# Substitutions in an antibody Fv against ribosomal protein L7/L12

The starting design was a 241-residue antibody Fv set against the helices and neighbouring strands of ribosomal protein L7/L12 from an Armatimonadota bacterium. All structures and binding effects described here were computed, and none was measured.

Target sequence: MYSRLYPLDDETKPVHVVVLLAAGDRKIQVIKNVREITGSGLKESLELVDSVPQIILRNVTKPDAIRYKERLEAEGAIVEIR

Starting design: VH: QVQLVQSGAEVKKPGSSVKVSCKASGGSISRGIVSWVRQAPGQGLEWMGWILPLLGTTNYAQKFQGRVIITADESSNTAYMELNSLKSEDTAVYYCAKRRMVDTGGSGYSYIRALAIWGQGTMVTVSS VL: DIVLTQTPLSLPVSLGDQASISCRSSQSALDIDGDNELHWYLQKPGQSPKLLIYKASDRASGVPDRFSGSGSGTDFTLKISRVEAEDLGVYFCSQTDDDNPYTFGAGTKLELK

Folding the sequences together gives this model.
């Protein structure tokens, strides 16, 4: 009955989007990480990184999105979780 | 965890087309690449191509370039492979397959690049 | 193009035997991370292929430890320490590359004598 009175973000729902905003100074390392987390090839990963701002993952949980964001930011990327 | 269920067997005439579907459950079809692999009776495995559903980009094996169309529809959680201008040599079982994501500990998740998740296969017979 | 050559193409065994299957590649399987992207699959009659070993030596989830993979670069071996009836079928090696995403060997049929 009161599910929407004070809605909390459900961190376990896979509704989040990870957006790469900028690759930063270590672009090759960002491409390598994008290749690993998307399961794409090198050509596809380069295309993703060259197309910023770019959605790189959809339908992820909040904790997973945070792990991906931190992983990419460790290489100097700018990443947003939506 | 992710399961792939393919459409049923088909019998086709030479010169026609076939479109095989591959529905994902337990995960999104748009997470990672979807590959298509075929196997003629008594023969080995042959990779046909893949799609990265996130971008809609495809990569086709040279042998099938111009005859194969691979697509994905996120709303139905289904990938498709269409093979045109069928010949008797196209008689085969057609598989969809995906890579599996593994947790690498503190660095997050990564895909292993082997084809870890396979559909049950779809027999396509091309005969007059 | 990558060519994978499996030997033998047929391997008759008795249950309990050790089995060894070779895969030789025309192109190194080492990727940019130093991983050997050479994989092994088992296909039982009437079934889809099942991943056994990835990256030359890593067992897939649920694969018994009697299966082991070894090798690097161009020469790879799959060993089964004690063949069981459920191990019978056709074994394929496969190589993954950014330019040639999946190449498969011709297969090795493991069968009873």
């Amino acid at each position: 009955m009161y599910s929407r009175l004070y809605p909390l973000d459900d961190e376990t729902k896979p509704v989040h989007v990870v957006v790469l905003l900028a690759a930063g100074d270590r672009k090759i390392q960002v491409i390598k990480n994008v290749r690993e987390i998307t399961g794409s090839g090198l050509k596809e990963s380069l295309e993703l990184v060259d197309s910023v701002p770019q959605i790189i993952l959809r339908n992820v949980t909040k904790p997973d999105a945070i792990r991906y964001k931190e992983r990419l930011e460790a290489e100097g990327a700018i990443v947003e979780i939506r | 965890q992710v399961q792939l269920v393919q459409s049923g067997a088909e019998v086709k005439k030479p010169g026609s087309s076939v479109k095989v579907s591959c529905k994902a459950s337990g995960g999104s079809i748009s997470r990672g690449i979807v590959s298509w692999v075929r196997q003629a009776p008594g023969q080995g495995l042959e990779w046909m191509g893949w799609i990265l559903p996130l971008l809609g980009t495809t990569n086709y094996a040279q042998k099938f370039q111009g005859r194969v169309i691979i697509t994905a529809d996120e709303s139905s959680n289904t990938a498709y492979m269409e093979l045109n201008s069928l010949k008797s040599e196209d008689t085969a079982v057609y598989y969809c397959a995906k890579r599996r994501m593994v947790d690498t500990g503190g660095s997050g998740y990564s895909y292993i690049r082997a084809l870890a998740i396979w559909g049950q296969g779809t027999m396509v017979t091309v005969s007059s | 193009d990558i060519v994978l050559t499996q030997t033998p193409l047929s391997l008759p065994v008795s249950l309990g035997d050790q089995a060894s299957i070779s895969c030789r590649s025309s192109q190194s399987a080492l990727d940019i991370d130093g991983d050997n992207e050479l994989h092994w699959y088992l296909q039982k009659p009437g079934q889809s292929p099942k991943l056994l070993i990835y990256k030359a030596s890593d067992r897939a989830s649920g694969v018994p430890d009697r299966f082991s993979g070894s090798g690097s670069g161009t020469d790879f071996t799959l060993k089964i320490s004690r063949v069981e009836a459920e191990d019978l079928g056709v074994y394929f090696c496969s190589q993954t590359d950014d330019d040639n995403p999946y190449t498969f060997g011709a297969g090795t049929k493991l069968e009873l004598k």

Numbering runs sequentially along each chain. HC and LC mark the antibody's heavy and light chains, and residues without either prefix belong to the target.

In the starting model, HC Leu52, Leu54 and Leu55 of CDR-H2 covered a surface that included target Glu44, Leu48 and Ile56. In CDR-H3, HC Tyr111 lay across target Ile37, Thr38 and Gly39, while the preceding residues hydrogen-bonded to Arg71. LC Asp33 and LC Asp98 formed salt bridges with target Arg35, as did framework HC Glu74 with target Arg58.

## 1. HC R31L/G32N

Versus the starting design, the HC R31L/G32N variant was predicted to be the weaker binder. In CDR-H1, HC Arg31 had rested against target Val60, and HC Gly32 had grazed Thr38. The variant could not be placed reliably, so its contacts offered no explanation.

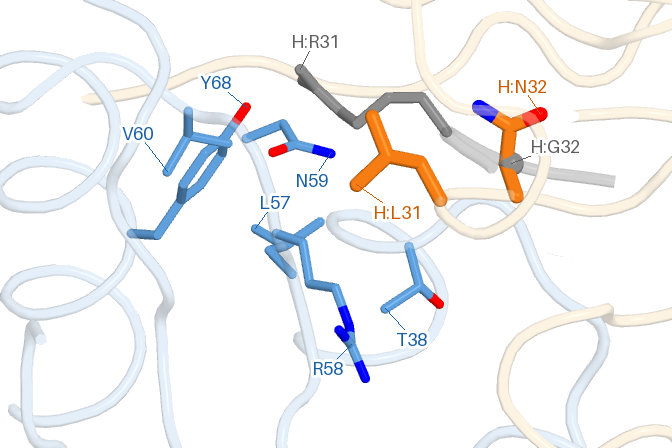
HC R31L/G32N near target Thr38, Asn59 and Val60, with old side chains gray, new ones orange and target residues blue. Dashes in these pictures mark polar contacts in a single prediction; the text counts only contacts that most of the models share.

## 2. HC N59K/Y109W/R113Y and LC D98T

With HC N59K/Y109W/R113Y and LC D98T, predicted affinity decreased sharply. No dependable pose emerged. Threonine could not reproduce the salt bridge from LC Asp98 to target Arg35, a plausible cost, but the four substitutions could not be separated.

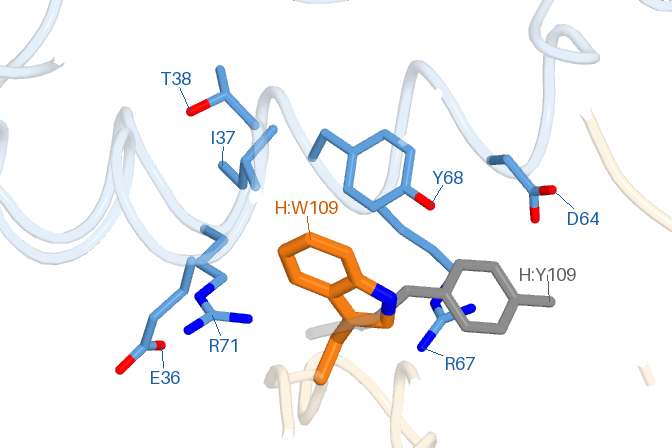
HC Y109W with target Asp64, Arg67, Tyr68 and Arg71.

## 3. HC I33L/L54Y

Modelled together, HC I33L/L54Y appeared to impair binding. HC Ile33 had contacted target Ser40, and HC Leu54 had nestled among Leu48, Ile55, Ile56 and Arg58. Tyrosine may have been too bulky there, although the new pose was too uncertain to tell.

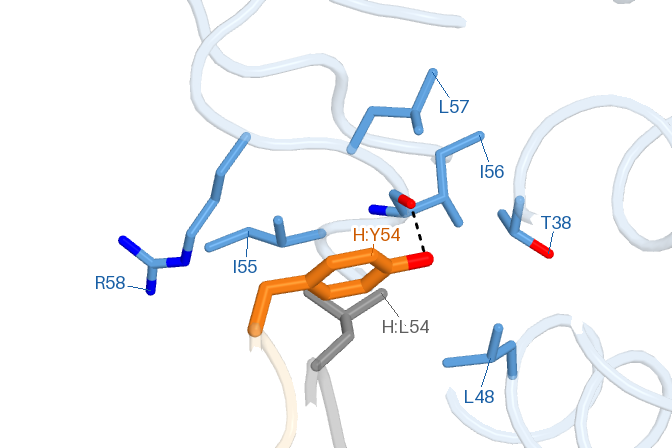
HC L54Y among target Leu48, Ile55, Ile56 and Arg58.

## 4. HC Y109P and LC N100Y

Carrying HC Y109P and LC N100Y, the modelled complex appeared more stable than the running best. HC Tyr109 had made a backbone hydrogen bond to target Arg71; proline instead lay against Asp64 and Tyr68, with a backbone hydrogen bond to the latter. Nearby, HC Ser107 gained contact with Arg71 and HC Ser110 with Glu36.

Proline may have stiffened CDR-H3 in a suitable shape. LC residue 100 made no lasting contact in either form, but an indirect contribution remained possible. Both substitutions were carried forward.

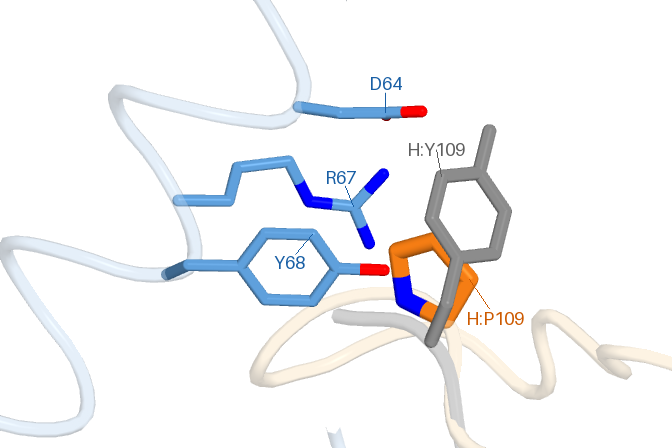
HC Y109P beside target Asp64, Arg67 and Tyr68.

## 5. HC G108D

The HC G108D variant was predicted to bind more weakly than the running best. Where glycine had only brushed target Arg67 and Arg71, aspartate formed a salt bridge with Arg71. However, HC Asp103 lost its salt bridge to Arg67, HC Ser107 its packing against Arg71, and HC Arg31 its hydrogen bond to Asn59. The new ion pair apparently did not repay these losses.

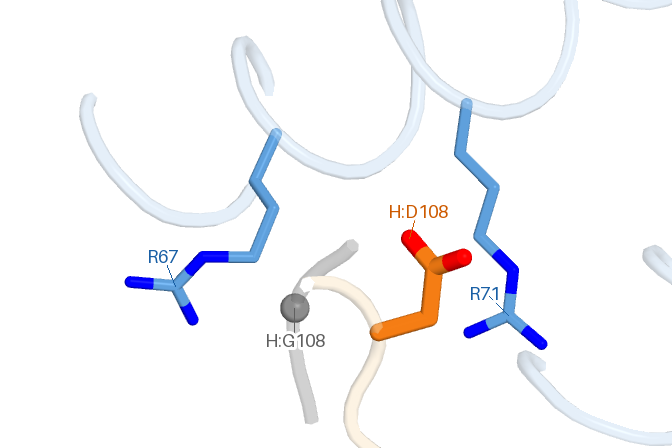
HC G108D with target Arg67 and Arg71.

## 6. HC R99K

The HC R99K variant's computed affinity increased. Lysine kept the hydrogen bond that arginine had donated to the backbone of target Gly39. Elsewhere, HC Arg31 exchanged its hydrogen bond to Asn59 for one to Tyr68, LC Asp98 gained contact with Gly41, and HC Ser110 lost contact with Glu36. The slimmer lysine may have fitted better, though the contacts did not clearly explain the gain. It was retained.

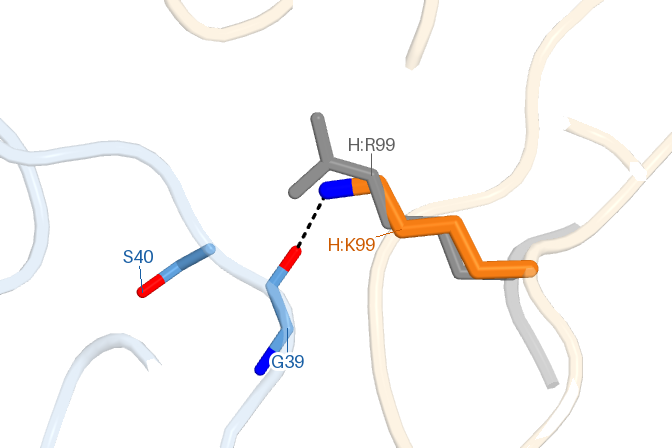
HC R99K near target Gly39 and Ser40.

## 7. HC G108L and LC D99F

In the model, HC G108L with LC D99F appeared to impair binding. Leucine reached target Ile37, Tyr68 and Arg71, but HC Ser107 lost its backbone hydrogen bond to Arg71 and HC Ser28 withdrew from Asn59. LC Phe99 gave up the aspartate's faint contact with the Gly39–Gly41 loop. Together with variant 5, this suggested that CDR-H3 benefited from a small, flexible glycine at HC 108, although the LC change could also have mattered.

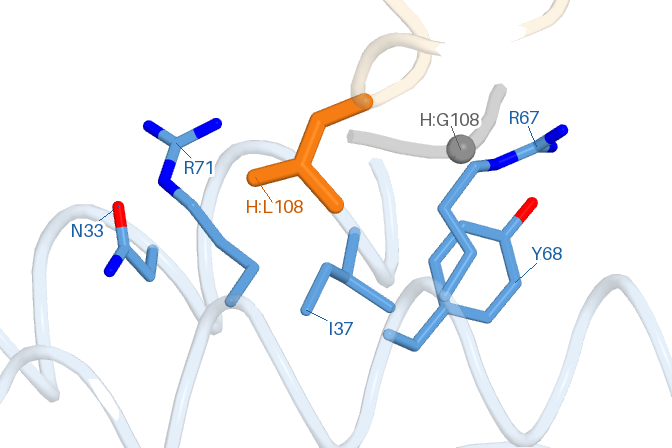
HC G108L among target Ile37, Tyr68 and Arg71.

## 8. HC I33L

With HC I33L alone, the predicted complex appeared about as stable as the running best. Both isomers only skimmed target Gly39, and isoleucine was kept. This made HC L54Y the likelier liability in variant 3, albeit on a different background.

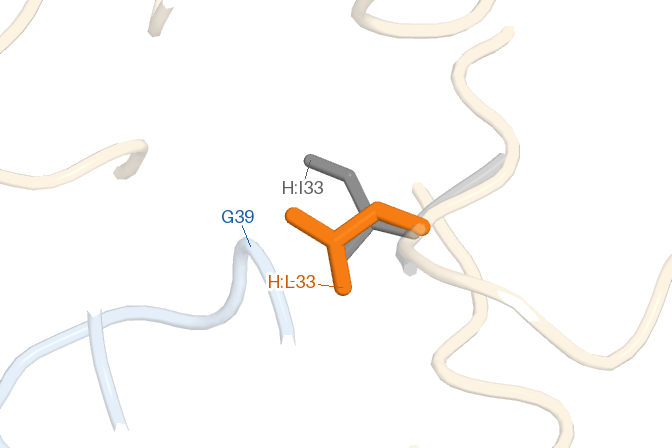
HC I33L next to target Gly39.

## 9. HC S28P/Y111N

Compared with the running best, HC S28P/Y111N was predicted to be the weaker binder. Proline stayed against target Asn59 but lacked serine's hydrogen bond. HC Asn111 touched Glu36, without tyrosine's backbone hydrogen bond to it or its coverage of Ile37, Thr38 and Gly39. The pose shifted, and CDR-H1 bonded to Ile37 and Thr38, while links to Arg67 and Arg71 broke. Either substitution could have contributed.

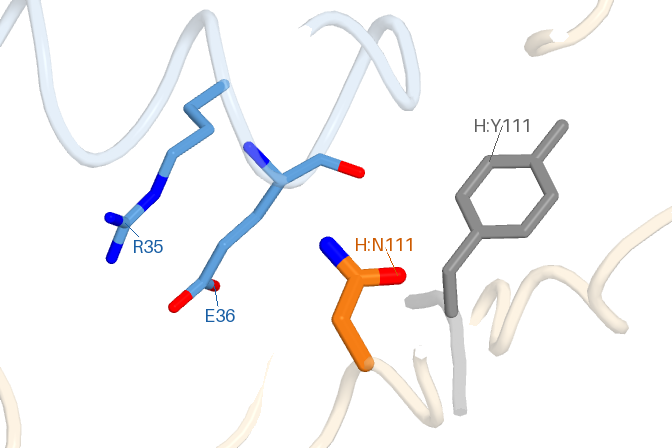
HC Y111N near target Arg35 and Glu36, with the old binder superposed on the new pose.

## 10. HC G32A/L54F/S110A/Y111I

Predicted affinity fell steeply with HC G32A/L54F/S110A/Y111I. HC Ala32 remained marginal to target Thr38, and HC Phe54 kept Ile56 but lost Leu48. HC Ala110 lacked serine's hydrogen bond to Arg71. HC Ile111 retained only Gly39 among tyrosine's partners. With both CDR-H2 and CDR-H3 losing contacts, no single cause could be assigned.

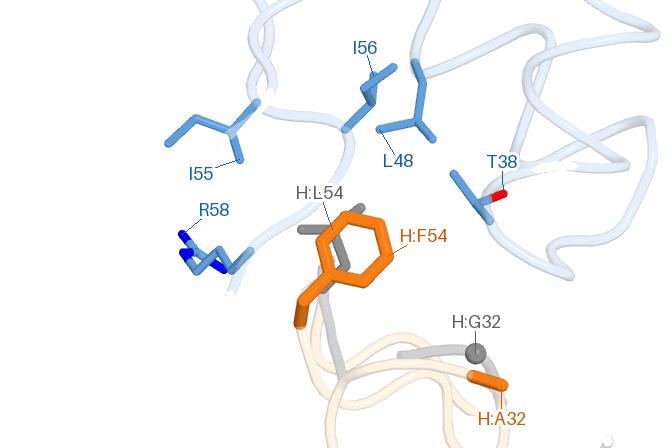
HC L54F/G32A with target Thr38, Leu48 and Ile56.

## 11. HC Y111P

Modelled alone, HC Y111P appeared to impair binding severely. Proline touched target Glu36, but the main-chain hydrogen bond was gone, consistent with its lack of an amide hydrogen. The packing across Ile37, Thr38 and Gly39 also disappeared, and HC Ser107 released Arg71. This single substitution supported a role for HC Tyr111 in anchoring CDR-H3, through its ring, its backbone or both.

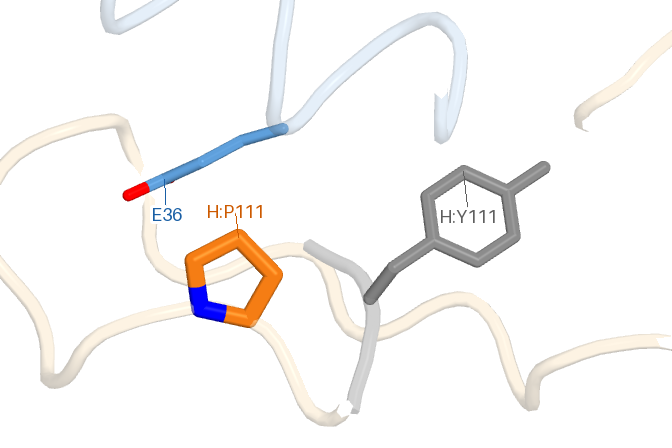
HC Y111P beside target Glu36, with the old binder overlaid on the new pose.

## 12. HC K99S

Carrying HC K99S, the computed complex appeared less stable than the running best. The hydrogen bond to the backbone of target Gly39 was lost, and nothing replaced it. Serine was presumably too short to span a gap that lysine and arginine had both bridged.

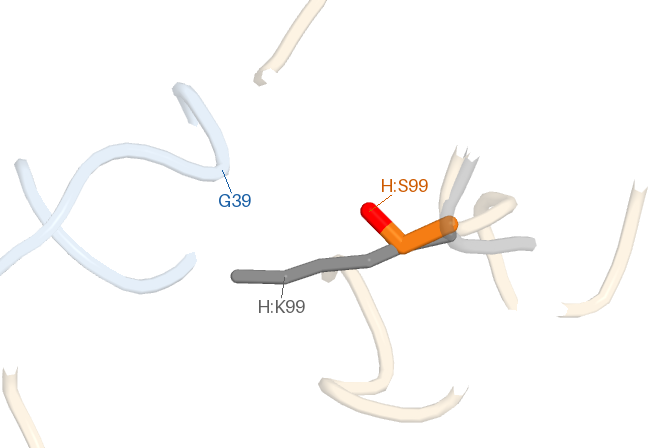
HC K99S and target Gly39.

## 13. HC L52F

Versus the running best, the HC L52F variant was expected to be the stronger binder. Phenylalanine preserved leucine's contacts with target Ser40 and Glu44 and extended to Thr38 and Leu48. HC Arg31 also regained its hydrogen bond to the Asn59 backbone. The broader ring seemed to fill space that leucine had left open, and it was carried forward.

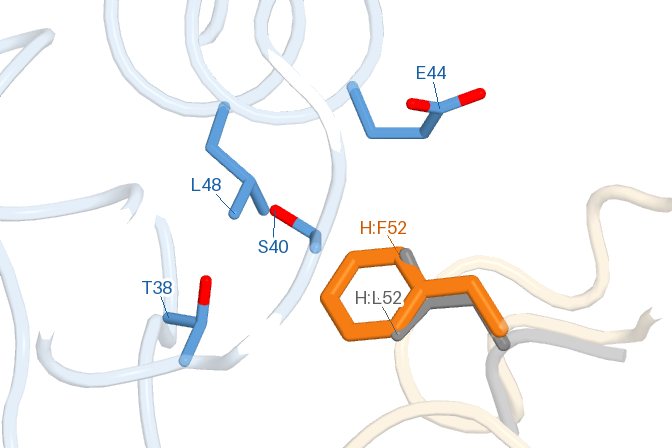
HC L52F among target Thr38, Ser40, Glu44 and Leu48.

## 14. HC L54M/D103H/P109Y/Y111E

The HC L54M/D103H/P109Y/Y111E variant's predicted affinity dropped substantially. HC Met54 reached further along the target strand, to Leu57 and Arg58, but left Leu48. HC His103 forfeited the salt bridge with Arg67, and HC Tyr109 traded Asp64 and Tyr68 for Arg71. HC Glu111 merely grazed Arg35, lacking tyrosine's packing and backbone bond. The accumulated CDR-H3 losses offered a likely explanation, without singling out one substitution.

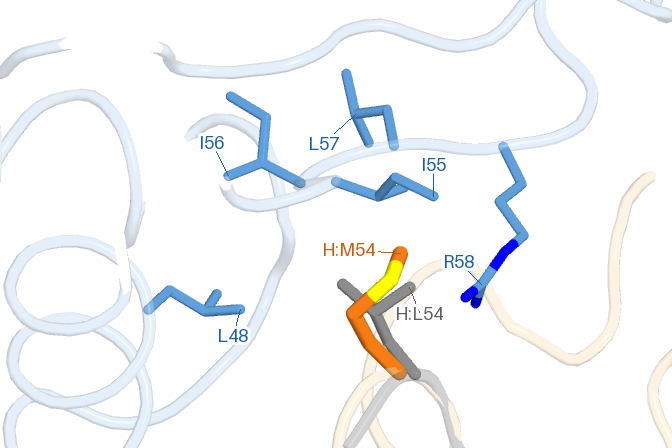
HC L54M with target Leu48 and the strand from Ile55 to Arg58.

## 15. HC I33T/S107L and LC I32F/D97T

When modelled, HC I33T/S107L with LC I32F/D97T appeared to enhance binding. In CDR-L1, LC Phe32 kept isoleucine's contacts with target Lys32 and Leu42 and added Arg35. HC Leu107 preserved serine's packing and backbone hydrogen bond with Arg71, and HC Ser110 regained Glu36. HC Thr33 touched Ser40 more lightly than isoleucine had, while LC residue 97 still had no persistent partner.

Larger nonpolar groups could suit the long lysine and arginine side chains here, but no substitution was tested alone. All four were retained.

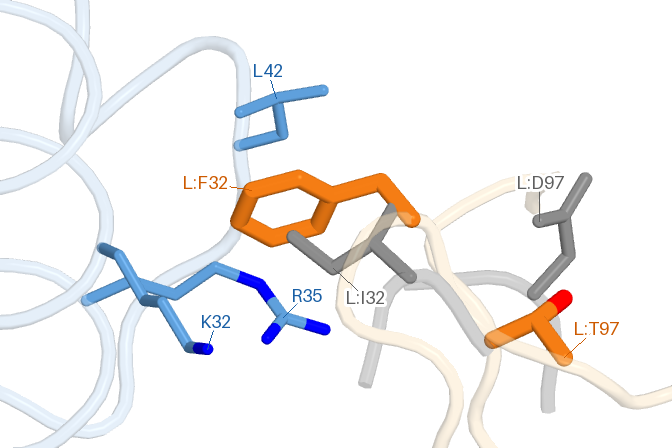
LC I32F/D97T with target Lys32, Arg35 and Leu42.

## 16. HC L55P/T57S

With HC L55P/T57S, the predicted complex was about as stable as the running best. Proline abandoned leucine's contacts with target Glu44, Glu47 and Leu48, and HC residue 57 remained peripheral. New contacts may have compensated, including HC Leu54 with Leu57 and a hydrogen bond from LC Tyr100 to Glu44. Neither substitution was adopted.

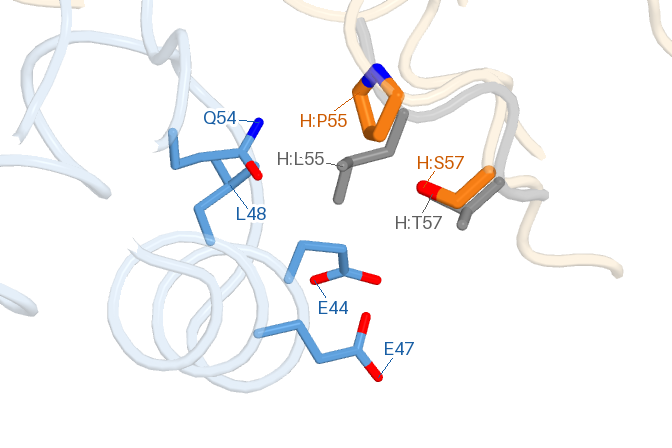
HC L55P/T57S near target Glu44, Glu47 and Leu48.

## The final design and the target's preferences

The best design overall was variant 15, which carried HC I33T/L52F/R99K/S107L/Y109P and LC I32F/D97T/N100Y. It was predicted to bind far better than the starting design, with a confidently modelled interface.

Final design: VH: QVQLVQSGAEVKKPGSSVKVSCKASGGSISRGTVSWVRQAPGQGLEWMGWIFPLLGTTNYAQKFQGRVIITADESSNTAYMELNSLKSEDTAVYYCAKKRMVDTGGLGPSYIRALAIWGQGTMVTVSS VL: DIVLTQTPLSLPVSLGDQASISCRSSQSALDFDGDNELHWYLQKPGQSPKLLIYKASDRASGVPDRFSGSGSGTDFTLKISRVEAEDLGVYFCSQTTDDYPYTFGAGTKLELK

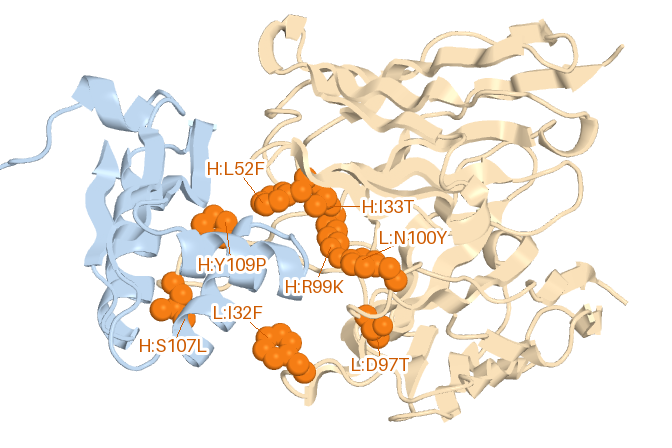
The final complex, with the target pale blue, the binder pale orange and side chains that differ from the start as orange spheres.

The predictions favored a binder that gripped the target's Glu36–Ser40 segment with tyrosine at HC 111, a long donor at HC 99 (lysine over arginine) and phenylalanine at HC 52. These positions had support from single substitutions. Less direct evidence favored leucine at HC 54 against target Leu48 and Ile56, proline at HC 109 against Tyr68, leucine at HC 107 against Arg71, and phenylalanine at LC 32 beside Leu42. Acidic partners for the target's arginines also featured in the best model: LC Asp31, Asp33 and Asp98 for Arg35, HC Glu74 for Arg58, and HC Asp103 for Arg67.

The models argued against replacing HC Tyr111, shortening HC 99 to serine or enlarging HC Gly108, and more tentatively against aromatics at HC 54. HC 33, 55 and 57 seemed more tolerant. Added contacts tended to be favored when the existing CDR-H3 hydrogen bonds and salt bridges survived alongside them.